The starting design was an antibody Fv, a VH domain paired with a VL domain, set against a YugN-like family protein from Bacillaceae. It had no well-defined way of sitting on the target, so none of its residues could be assigned a reliable partner. All structures and binding effects described here were computed, and none were measured.

Target sequence: MKFKENKLEGVIIEFQVLEEIMNESGFDYQFDYERVTFDYKMIDEVKNDTYYFRIPAHVEQGEIPKAGSTVRMMVPYVGKHYYPHGIEYDEEFPTRVLDKCAQKLNLVQGKIEAEKQD

Starting design: VH: QVQLVQSGAEVKKPGSSVKVSCKASGGIISSLAISWVRQAPGQGLEWMGWIIPFYDTTNYAQKFQGRVIITADESSNTAYMELNSLKSEDTAVYYCAKNARGWRGSGSPRSPTRMYIWGQGTMVTVSS VL: DIVLTQTPLSLPVSLGDQASISCRSSQSLLGSNGYSRLHWYLQKPGQSPKLLIYKVPFQFSGVPDRFSGSGSGTDFTLKISRVEAEDLGVYFCSQDTPNYPTTFGAGTKLELK

Predicted structure:
């Protein structure tokens, strides 16, 4: 499920600045070629379900994670992990999962805006 | 996680110089912004300046302009603060600290902000 | 330079008390984005300063929820809802407004009565 209403998509930001914000917000990340994906893991202990709120970014200039590199942020999304097969994105999600994703999205957006310099 | 480890305590005579080192681990020094802050015995914190090694930029507090030199050496992953023409008033604990940096849509970061990873401090005593 | 005035300079407390520390800036710290670059640090005896609150009101990672920062522009407050023994030490406010040198308040010593 994509979070099309967001203030992140299209933001160009230095990777190291973004990394610090996302780490402080509880996200880990992984690289895949010219893309970085920030992951926030959510576990439903009752149903033993695992969900990932994901915020992707693509290299804009330079080479991640090197100093001075920049990324362009992309549309955030959430998926459900089906062990051992992978993550599914095209399904209905529990309201509590979507509410947590919205909460984290708002937190990240606020932190990014706060670090902006004029 | 970035960690900052500083060189050991030093005793100096007035008129001499001191060079304090700040070695980074868990990160590459050129990717960081590093401030130097000092604290005289029983007193508050005093910002001395910062360096952003990747952009080869420094900024010094006016009080220290002309006496302080802040550098970074990528090969040793170490930042340095050199304070010249030492006086007894320069007796203090000297800290290095990693700053957070802001962002701009089309440009380099303009100024470091909050210091959230600190070295252990280096006591410099200036006495006759 | 931007002067930060902290009050009180010494704050005696009992464990479990609420504590409140003020920081006043000689000029507005409000940025065009609506945030103030005002930060709070705690320095325990014999230790380096540690970040608590940054760009009021953001709480730094790992800082207990009993710490909160408030204020905007020129007047700022750090609150501790229930003081614990580990909270004792000296609290500093700091600002790093663009084009101004970083400055610190004089500190507030939180100590047992």
């Amino acid at each position: 499920m994509k979070f099309k209403e967001n203030k992140l998509e299209g933001v160009i930001i230095e990777f190291q600045v973004l990394e610090e914000i996302m780490n402080e917000s509880g996200f880990d990340y992984q690289f895949d070629y010219e893309r970085v994906t920030f992951d926030y893991k959510m576990i439903d202990e009752v149903k033993n379900d695992t969900y990932y709120f994901r915020i992707p970014a693509h290299v804009e200039q330079g080479e991640i994670p090197k100093a001075g590199s920049t990324v362009r942020m992309m549309v955030p999304y959430v998926g459900k992990h089906y062990y051992p097969h992978g993550i599914e994105y095209d399904e209905e999600f529990p309201t509590r999962v979507l509410d947590k994703c919205a909460q984290k999205l708002n937190l990240v957006q606020g932190k990014i805006e706060a670090e902006k310099q004029d | 996680q970035v960690q900052l480890v500083q060189s050991g305590a030093e005793v100096k005579k007035p008129g001499s110089s001191v060079k304090v080192s700040c070695k980074a681990s868990g990160g590459i020094i050129s990717s960081l912004a590093i401030s130097w802050v000092r604290q005289a015995p029983g007193q508050g914190l005093e910002w001395m300046g910062w360096i952003i090694p990747f952009y080869d930029t420094t900024n010094y507090a006016q009080k220290f302009q002309g006496r302080v030199i802040i550098t970074a050496d990528e090969s040793s992953n170490t930042a340095y603060m050199e304070l010249n023409s030492l006086k007894s008033e320069d007796t203090a604990v000297y800290y290095c600290a990693k700053n957070a940096r802001g962002w701009r849509g089309s440009g380099s970061p303009r100024s470091p902000t909050r210091m959230y990873i600190w070295g252990q401090g280096t006591m410099v005593t200036v006495s006759s | 330079d931007i002067v930060l005035t902290q009050t009180p300079l010494s704050l005696p407390v009992s464990l479990g008390d609420q504590a409140s520390i003020s920081c006043r800036s000689s000029q507005s710290l409000l940025g065009s984005n609506g945030y103030s670059r005002l930060h709070w640090y705690l320095q325990k005896p014999g230790q380096s300063p540690k970040l608590l609150i940054y760009k009021v009101p953001f709480q730094f990672s790992g800082v207990p929820d009993r710490f909160s920062g408030s204020g905007s522009g020129t007047d700022f407050t750090l609150k501790i809802s229930r003081v614990e023994a580990e909270d004792l030490g000296v609290y500093f406010c700091s600002q790093d407004t663009p084009n101004y040198p970083t400055t610190f308040g004089a500190g507030t010593k939180l100590e047992l009565k």

Residues are numbered sequentially along each chain, without a standard antibody scheme. Each variant was made from the running best, initially the starting design, and compared with it.

The first variant, VL Y54K, ranked lower than the start. It replaced an aromatic framework residue beside CDR-L2 with a flexible, positively charged one. Neither design settled on the target, so the loss could not be traced to a particular contact.

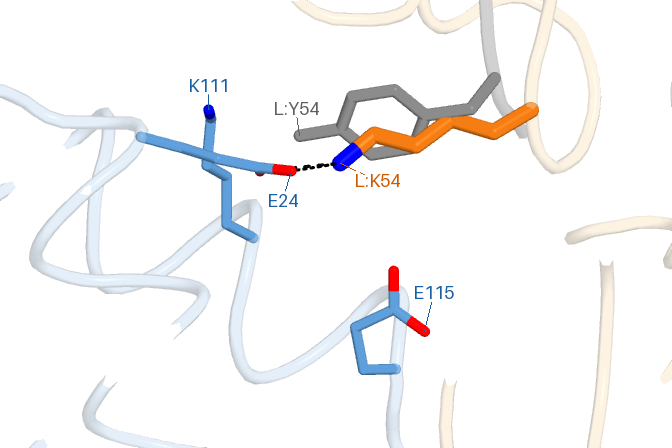
VL Y54K near target E24, K111 and E115, with the old side chain in gray, the new one in orange and target residues in blue. Dashes in these pictures mark polar contacts in a single prediction; a bond that most other predictions lack is treated as absent in the text.

VH S31R/F54Y with VL Y35K/F60A was predicted to bind worse. These mutations added positive charge to CDR-H1 and CDR-L1, gave a CDR-H2 ring a hydroxyl and removed a ring from CDR-L2. The placement stayed uncertain, and no single mutation could be blamed.

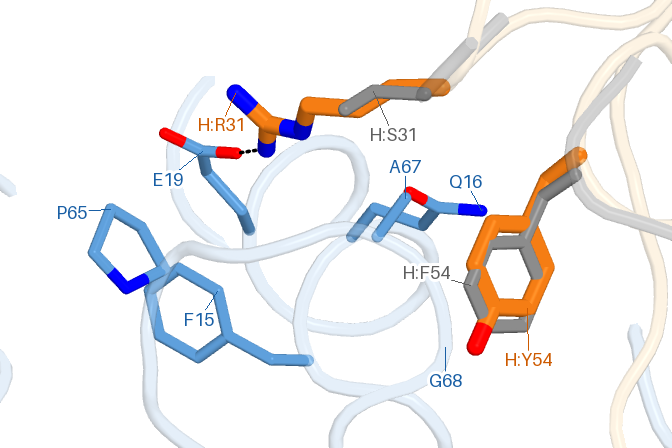
VH S31R/F54Y with target F15, Q16, E19, P65, A67 and G68.

VH R101I/T113S also came out behind in the prediction. Within CDR-H3, it exchanged a charged side chain for a branched hydrophobic one and trimmed a methyl group from a threonine. There were no dependable contacts to explain the drop.

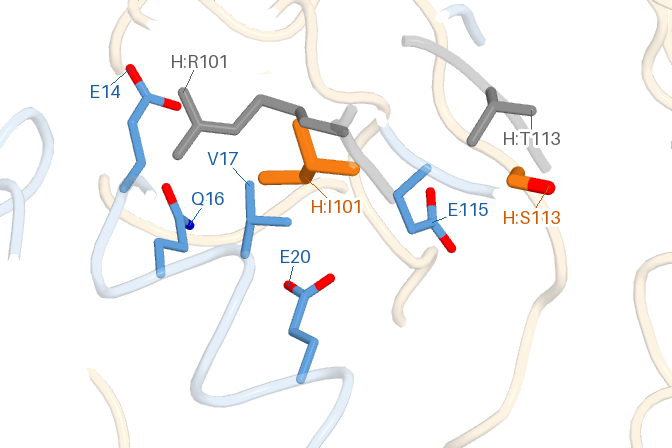
VH R101I/T113S with target E14, Q16, V17, E20 and E115.

VH P109D was expected to hurt. Proline restricts the backbone, so aspartate may have loosened CDR-H3 as well as adding a negative charge. With the binding mode unresolved, either explanation remained a guess.

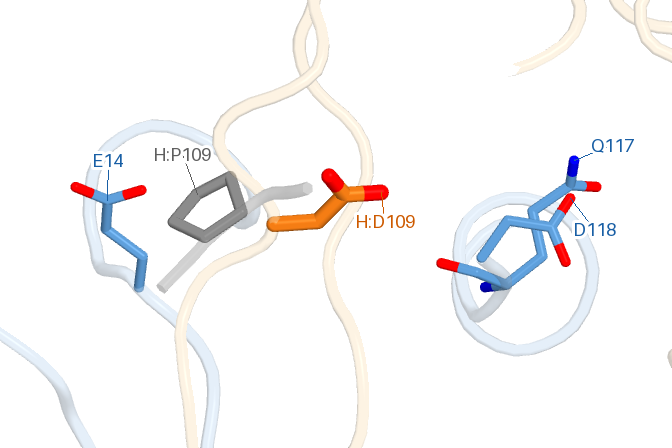
VH P109D with target E14, Q117 and D118.

VH F54V/G102L/W103E with VL S32F ranked worse. CDR-H3 lost a flexible glycine and had a large ring replaced by an acid, while CDR-H2 lost a ring and CDR-L1 gained one. No clear interface emerged to help separate these effects.

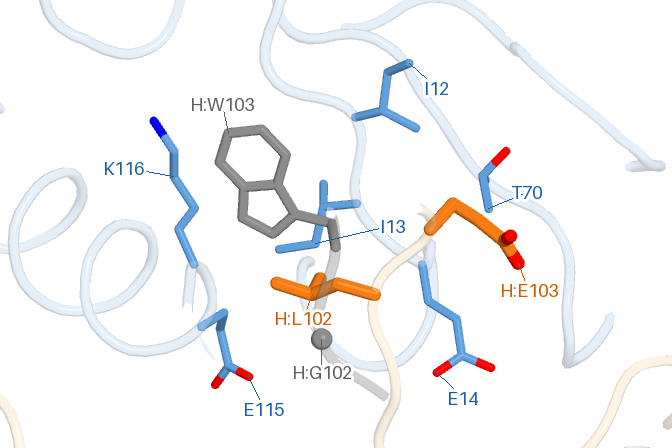
VH G102L/W103E with target I12, I13, E14, T70, E115 and K116, the old binder overlaid on the new pose.

VH S31R/F54Y/P109S/S111F ranked about level with the start. The CDR-H1 and CDR-H2 mutations tried earlier were now accompanied by the loss of a proline and the addition of a ring in CDR-H3. The Fv still lacked a settled position, and the tie could have concealed opposing effects.

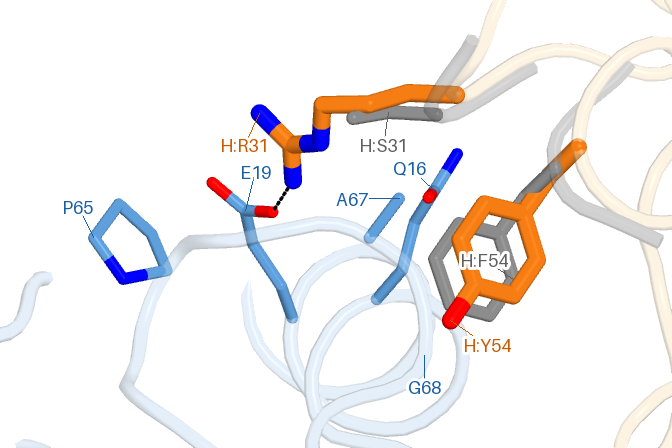
VH S31R/F54Y with target Q16, E19, P65, A67 and G68.

VH R110L/S111Y made little difference to predicted binding. This stretch of CDR-H3 became less charged and more hydrophobic, but the added greasy surface did not establish a binding mode. The start remained the running best.

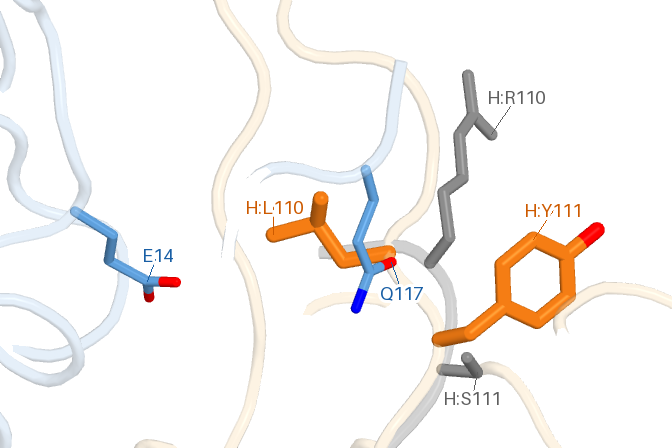
VH R110L/S111Y with target E14 and Q117.

VH S30G/G102R/R114I with VL F58Y ranked lower. It put a glycine in CDR-H1, effectively moved a positive charge along CDR-H3 and added a hydroxyl in CDR-L2. Again the model was too uncertain to supply a reason.

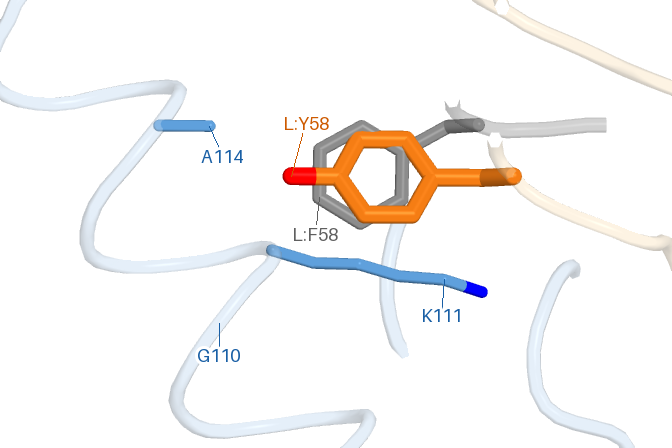
VL F58Y with target G110, K111 and A114.

On its own, VH W103L was predicted to bind worse. Leucine kept this CDR-H3 position hydrophobic but gave up tryptophan's broad, flat ring. Although neither design docked convincingly, the single mutation suggested that size or shape mattered here.

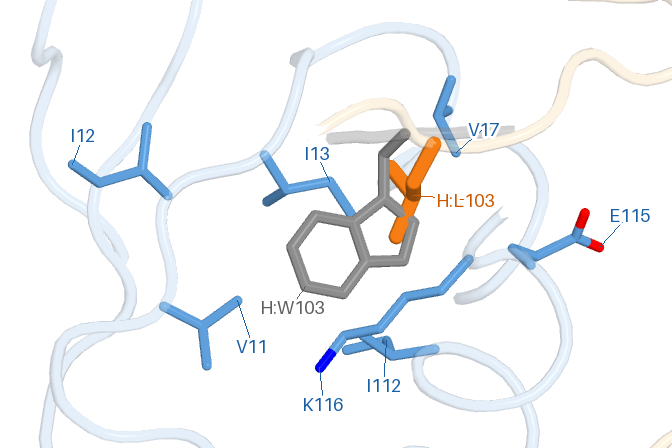
VH W103L with target V11, I12, I13, V17, I112, E115 and K116.

VH S31T/T113S came out behind in the prediction. It added a methyl group in CDR-H1 and removed one in CDR-H3, and no interpretable contacts appeared. Both variants carrying VH T113S had now ranked lower, but neither tested it alone.

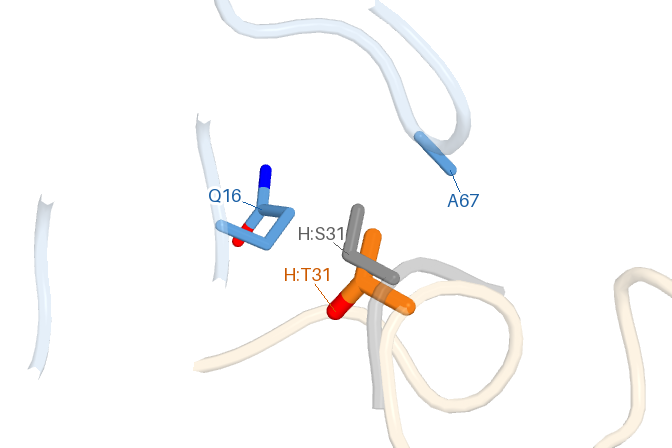
VH S31T with target Q16 and A67.

VH L32Y/W103F ranked about the same as the start, which stayed the running best. This variant did, however, adopt a defined pose. VH F103 lay against target V11, I12, I13, V17, I112, E115 and K116, and its backbone hydrogen-bonded to that of target E115. The site brought hydrophobic residues from a strand and two helices together, a natural setting for an aromatic ring. VH Y32, in CDR-H1, found no consistent partner.

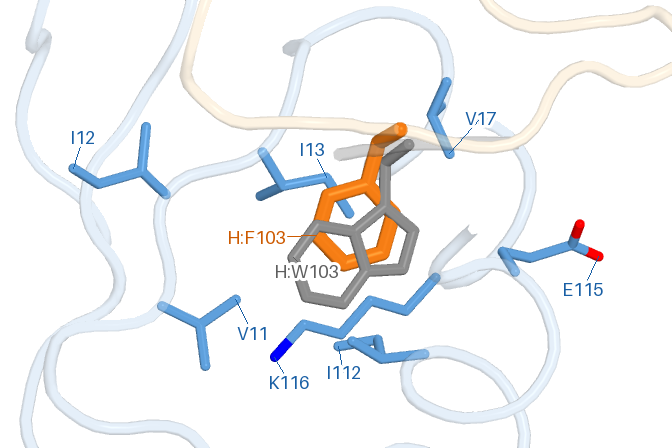
VH W103F with target V11, I12, I13, V17, I112, E115 and K116.

VH W103Y was predicted to bind better and became the running best. Where tryptophan had no reliable placement, tyrosine nestled against target V11, I13, I112, E115 and K116. Its hydroxyl hydrogen-bonded to the backbone of target I112, while its own backbone paired with those of target E115 and Q117.

Tyrosine probably suited this site because it combined a ring of suitable size with a polar tip. Phenylalanine has no such tip, and tryptophan is bulkier, with its hydrogen-bond donor in a different place. The comparison with phenylalanine was imperfect, since that variant also carried VH L32Y.

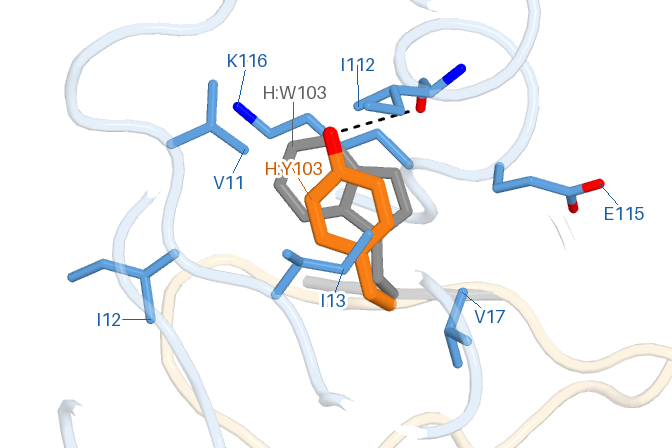
VH W103Y with target V11, I12, I13, V17, I112, E115 and K116.

VH Y103M ranked far worse than the new running best. Methionine could offer neither the flat face that had rested on the hydrophobic patch nor the hydroxyl that had reached target I112, and the whole pose became uncertain again. Together with the leucine result, this suggested that a hydrophobic side chain alone was not enough to anchor CDR-H3. Tyrosine was kept.

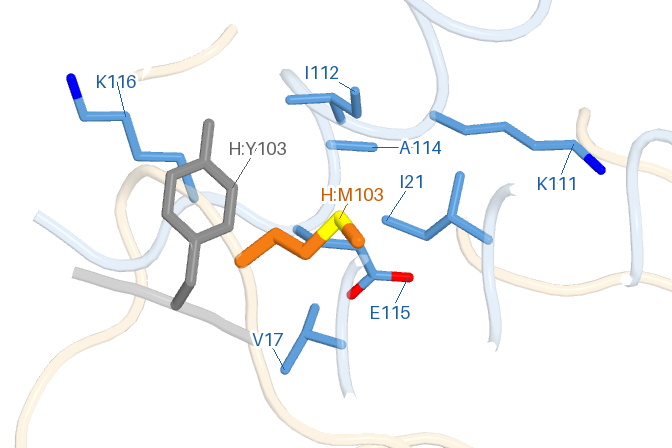
VH Y103M with target V17, I21, K111, I112, A114, E115 and K116, the variant overlaid on the earlier design's pose.

VL Y54W/F60S came out far ahead in the prediction and took over as the running best. VL Y54 had touched and hydrogen-bonded to target E24. Tryptophan kept both interactions and extended its contact to target K111 and E115, bridging two helices. In CDR-L2, VL F60 had leaned on target E24, whereas the smaller serine only grazed it.

Lysine and glutamate have nonpolar stems on which a broad ring can rest, so the wider coverage was a plausible source of the gain. That reading also fit the lower rank of VL Y54K, which had removed the ring. Taking a hydrophobic group away from acidic target E24 at VL position 60 may have contributed too, and the two mutations were not tested separately.

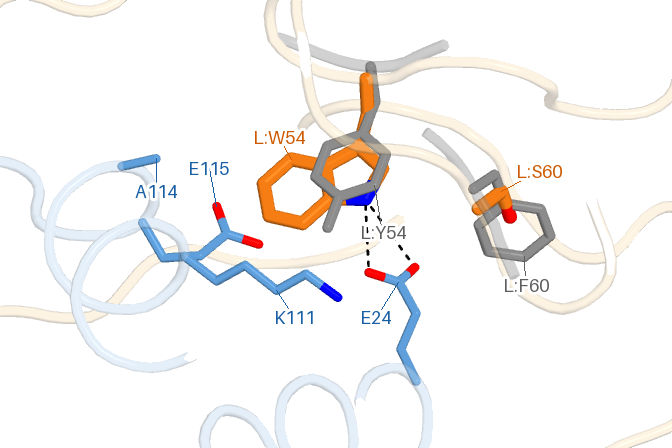
VL Y54W/F60S with target E24, K111, A114 and E115.

VL S61R left the ranking essentially unchanged and was not kept. The CDR-L2 serine had only brushed target E24, and the longer arginine formed a hydrogen bond to target N23. Such a bond at the edge of an interface may yield little, because it competes with water and restrains a flexible side chain.

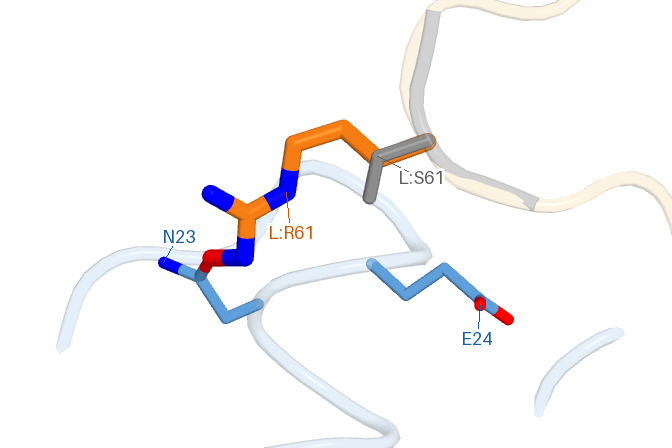
VL S61R with target N23 and E24.

VH S31T, now tested alone, was expected neither to help nor to hurt. Threonine preserved the backbone hydrogen bond that serine had made to target Q16 and added contact with target A67. Either side chain could support a bond made by the main chain, and the extra contact apparently counted for little. Serine stayed.

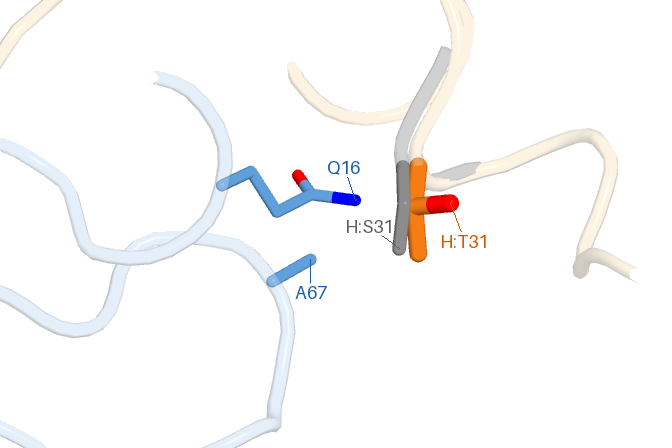
VH S31T with target Q16 and A67.

VH S30R/S111R with VL K55M/P98L ranked higher and became the running best. VH position 30 had no lasting target contact before or after, and VH R111 retained the serine's backbone hydrogen bond to target Q117. In CDR-L2, VL M55 stayed against target A114 but gave up the lysine's hydrogen bond to that residue's backbone and its salt bridge with target E115. In CDR-L3, VL L98 reached target Q117, which proline had not consistently done.

Unmutated residues shifted as well. VH R110 exchanged its salt bridge with target E14 for packing and a backbone hydrogen bond with target Q117, and VL Y35 gained contact with target G110. VL N33 lost a hydrogen bond to the backbone of target K116, and VL F58 lost contact with target A114. Closer enclosure of target Q117 may have outweighed these losses, or the added arginines may have complemented an acidic target. No one mutation could be given the credit.

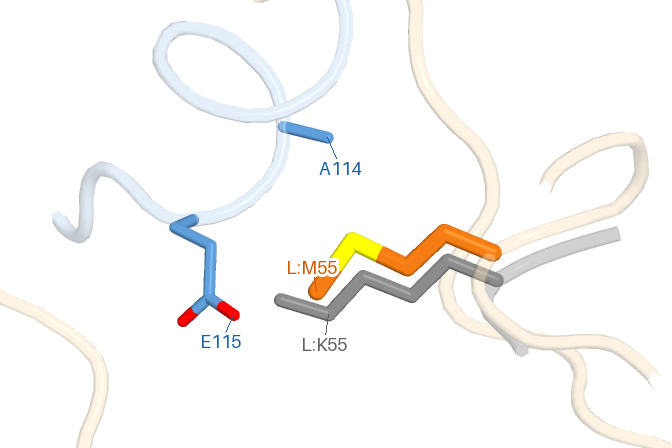
VL K55M with target A114 and E115.

This design was the best overall. It carried VH S30R/W103Y/S111R and VL Y54W/K55M/F60S/P98L, ranked far above the start and had a confidently predicted interface.

Final design: VH: QVQLVQSGAEVKKPGSSVKVSCKASGGIIRSLAISWVRQAPGQGLEWMGWIIPFYDTTNYAQKFQGRVIITADESSNTAYMELNSLKSEDTAVYYCAKNARGYRGSGSPRRPTRMYIWGQGTMVTVSS VL: DIVLTQTPLSLPVSLGDQASISCRSSQSLLGSNGYSRLHWYLQKPGQSPKLLIWMVPFQSSGVPDRFSGSGSGTDFTLKISRVEAEDLGVYFCSQDTLNYPTTFGAGTKLELK

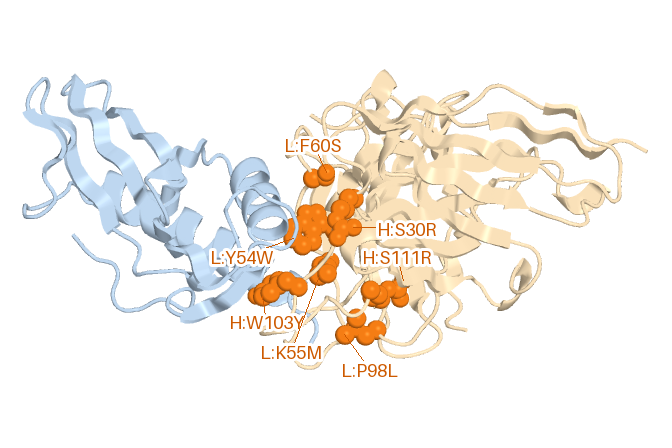
The final complex, with the target in pale blue, the binder in pale orange and side chains that differ from the start as orange spheres.

For this target, the predictions favored a binder built around two aromatic residues. The best-supported choice was tyrosine at VH 103, with its ring against target I13, V17, I112, E115 and K116, its hydroxyl bonded to the backbone of target I112, and its main chain paired with target E115 and Q117. The other was tryptophan at VL 54, spanning target E24, K111 and E115, though its advantage was seen only alongside serine at VL 60.

Around these, the final model placed positive side chains opposite the target's acids: VH R101 at target E14, VH K98 at target E20 and VH R114 at target E115. VH Y55 and Y116 added hydrogen bonds to target E14 and E20, respectively. Aromatic and nonpolar side chains at VL Y35, M55 and F58 covered the target helix from L107 to A114, VH F54 rested on target A67 and G68, and VH R104, R110 and R111 joined VL L98 around target Q117. These roles came from the modelled structure, without single mutations to establish their value.

The predictions argued against leucine or methionine at VH 103 and, on the unsettled starting design, against lysine at VL 54 and aspartate at VH 109. Extra peripheral contacts at VH 31 and VL 61 brought no clear benefit. What they favored most clearly was a ring that fitted the target's hydrophobic patch while also hydrogen-bonding to its backbone.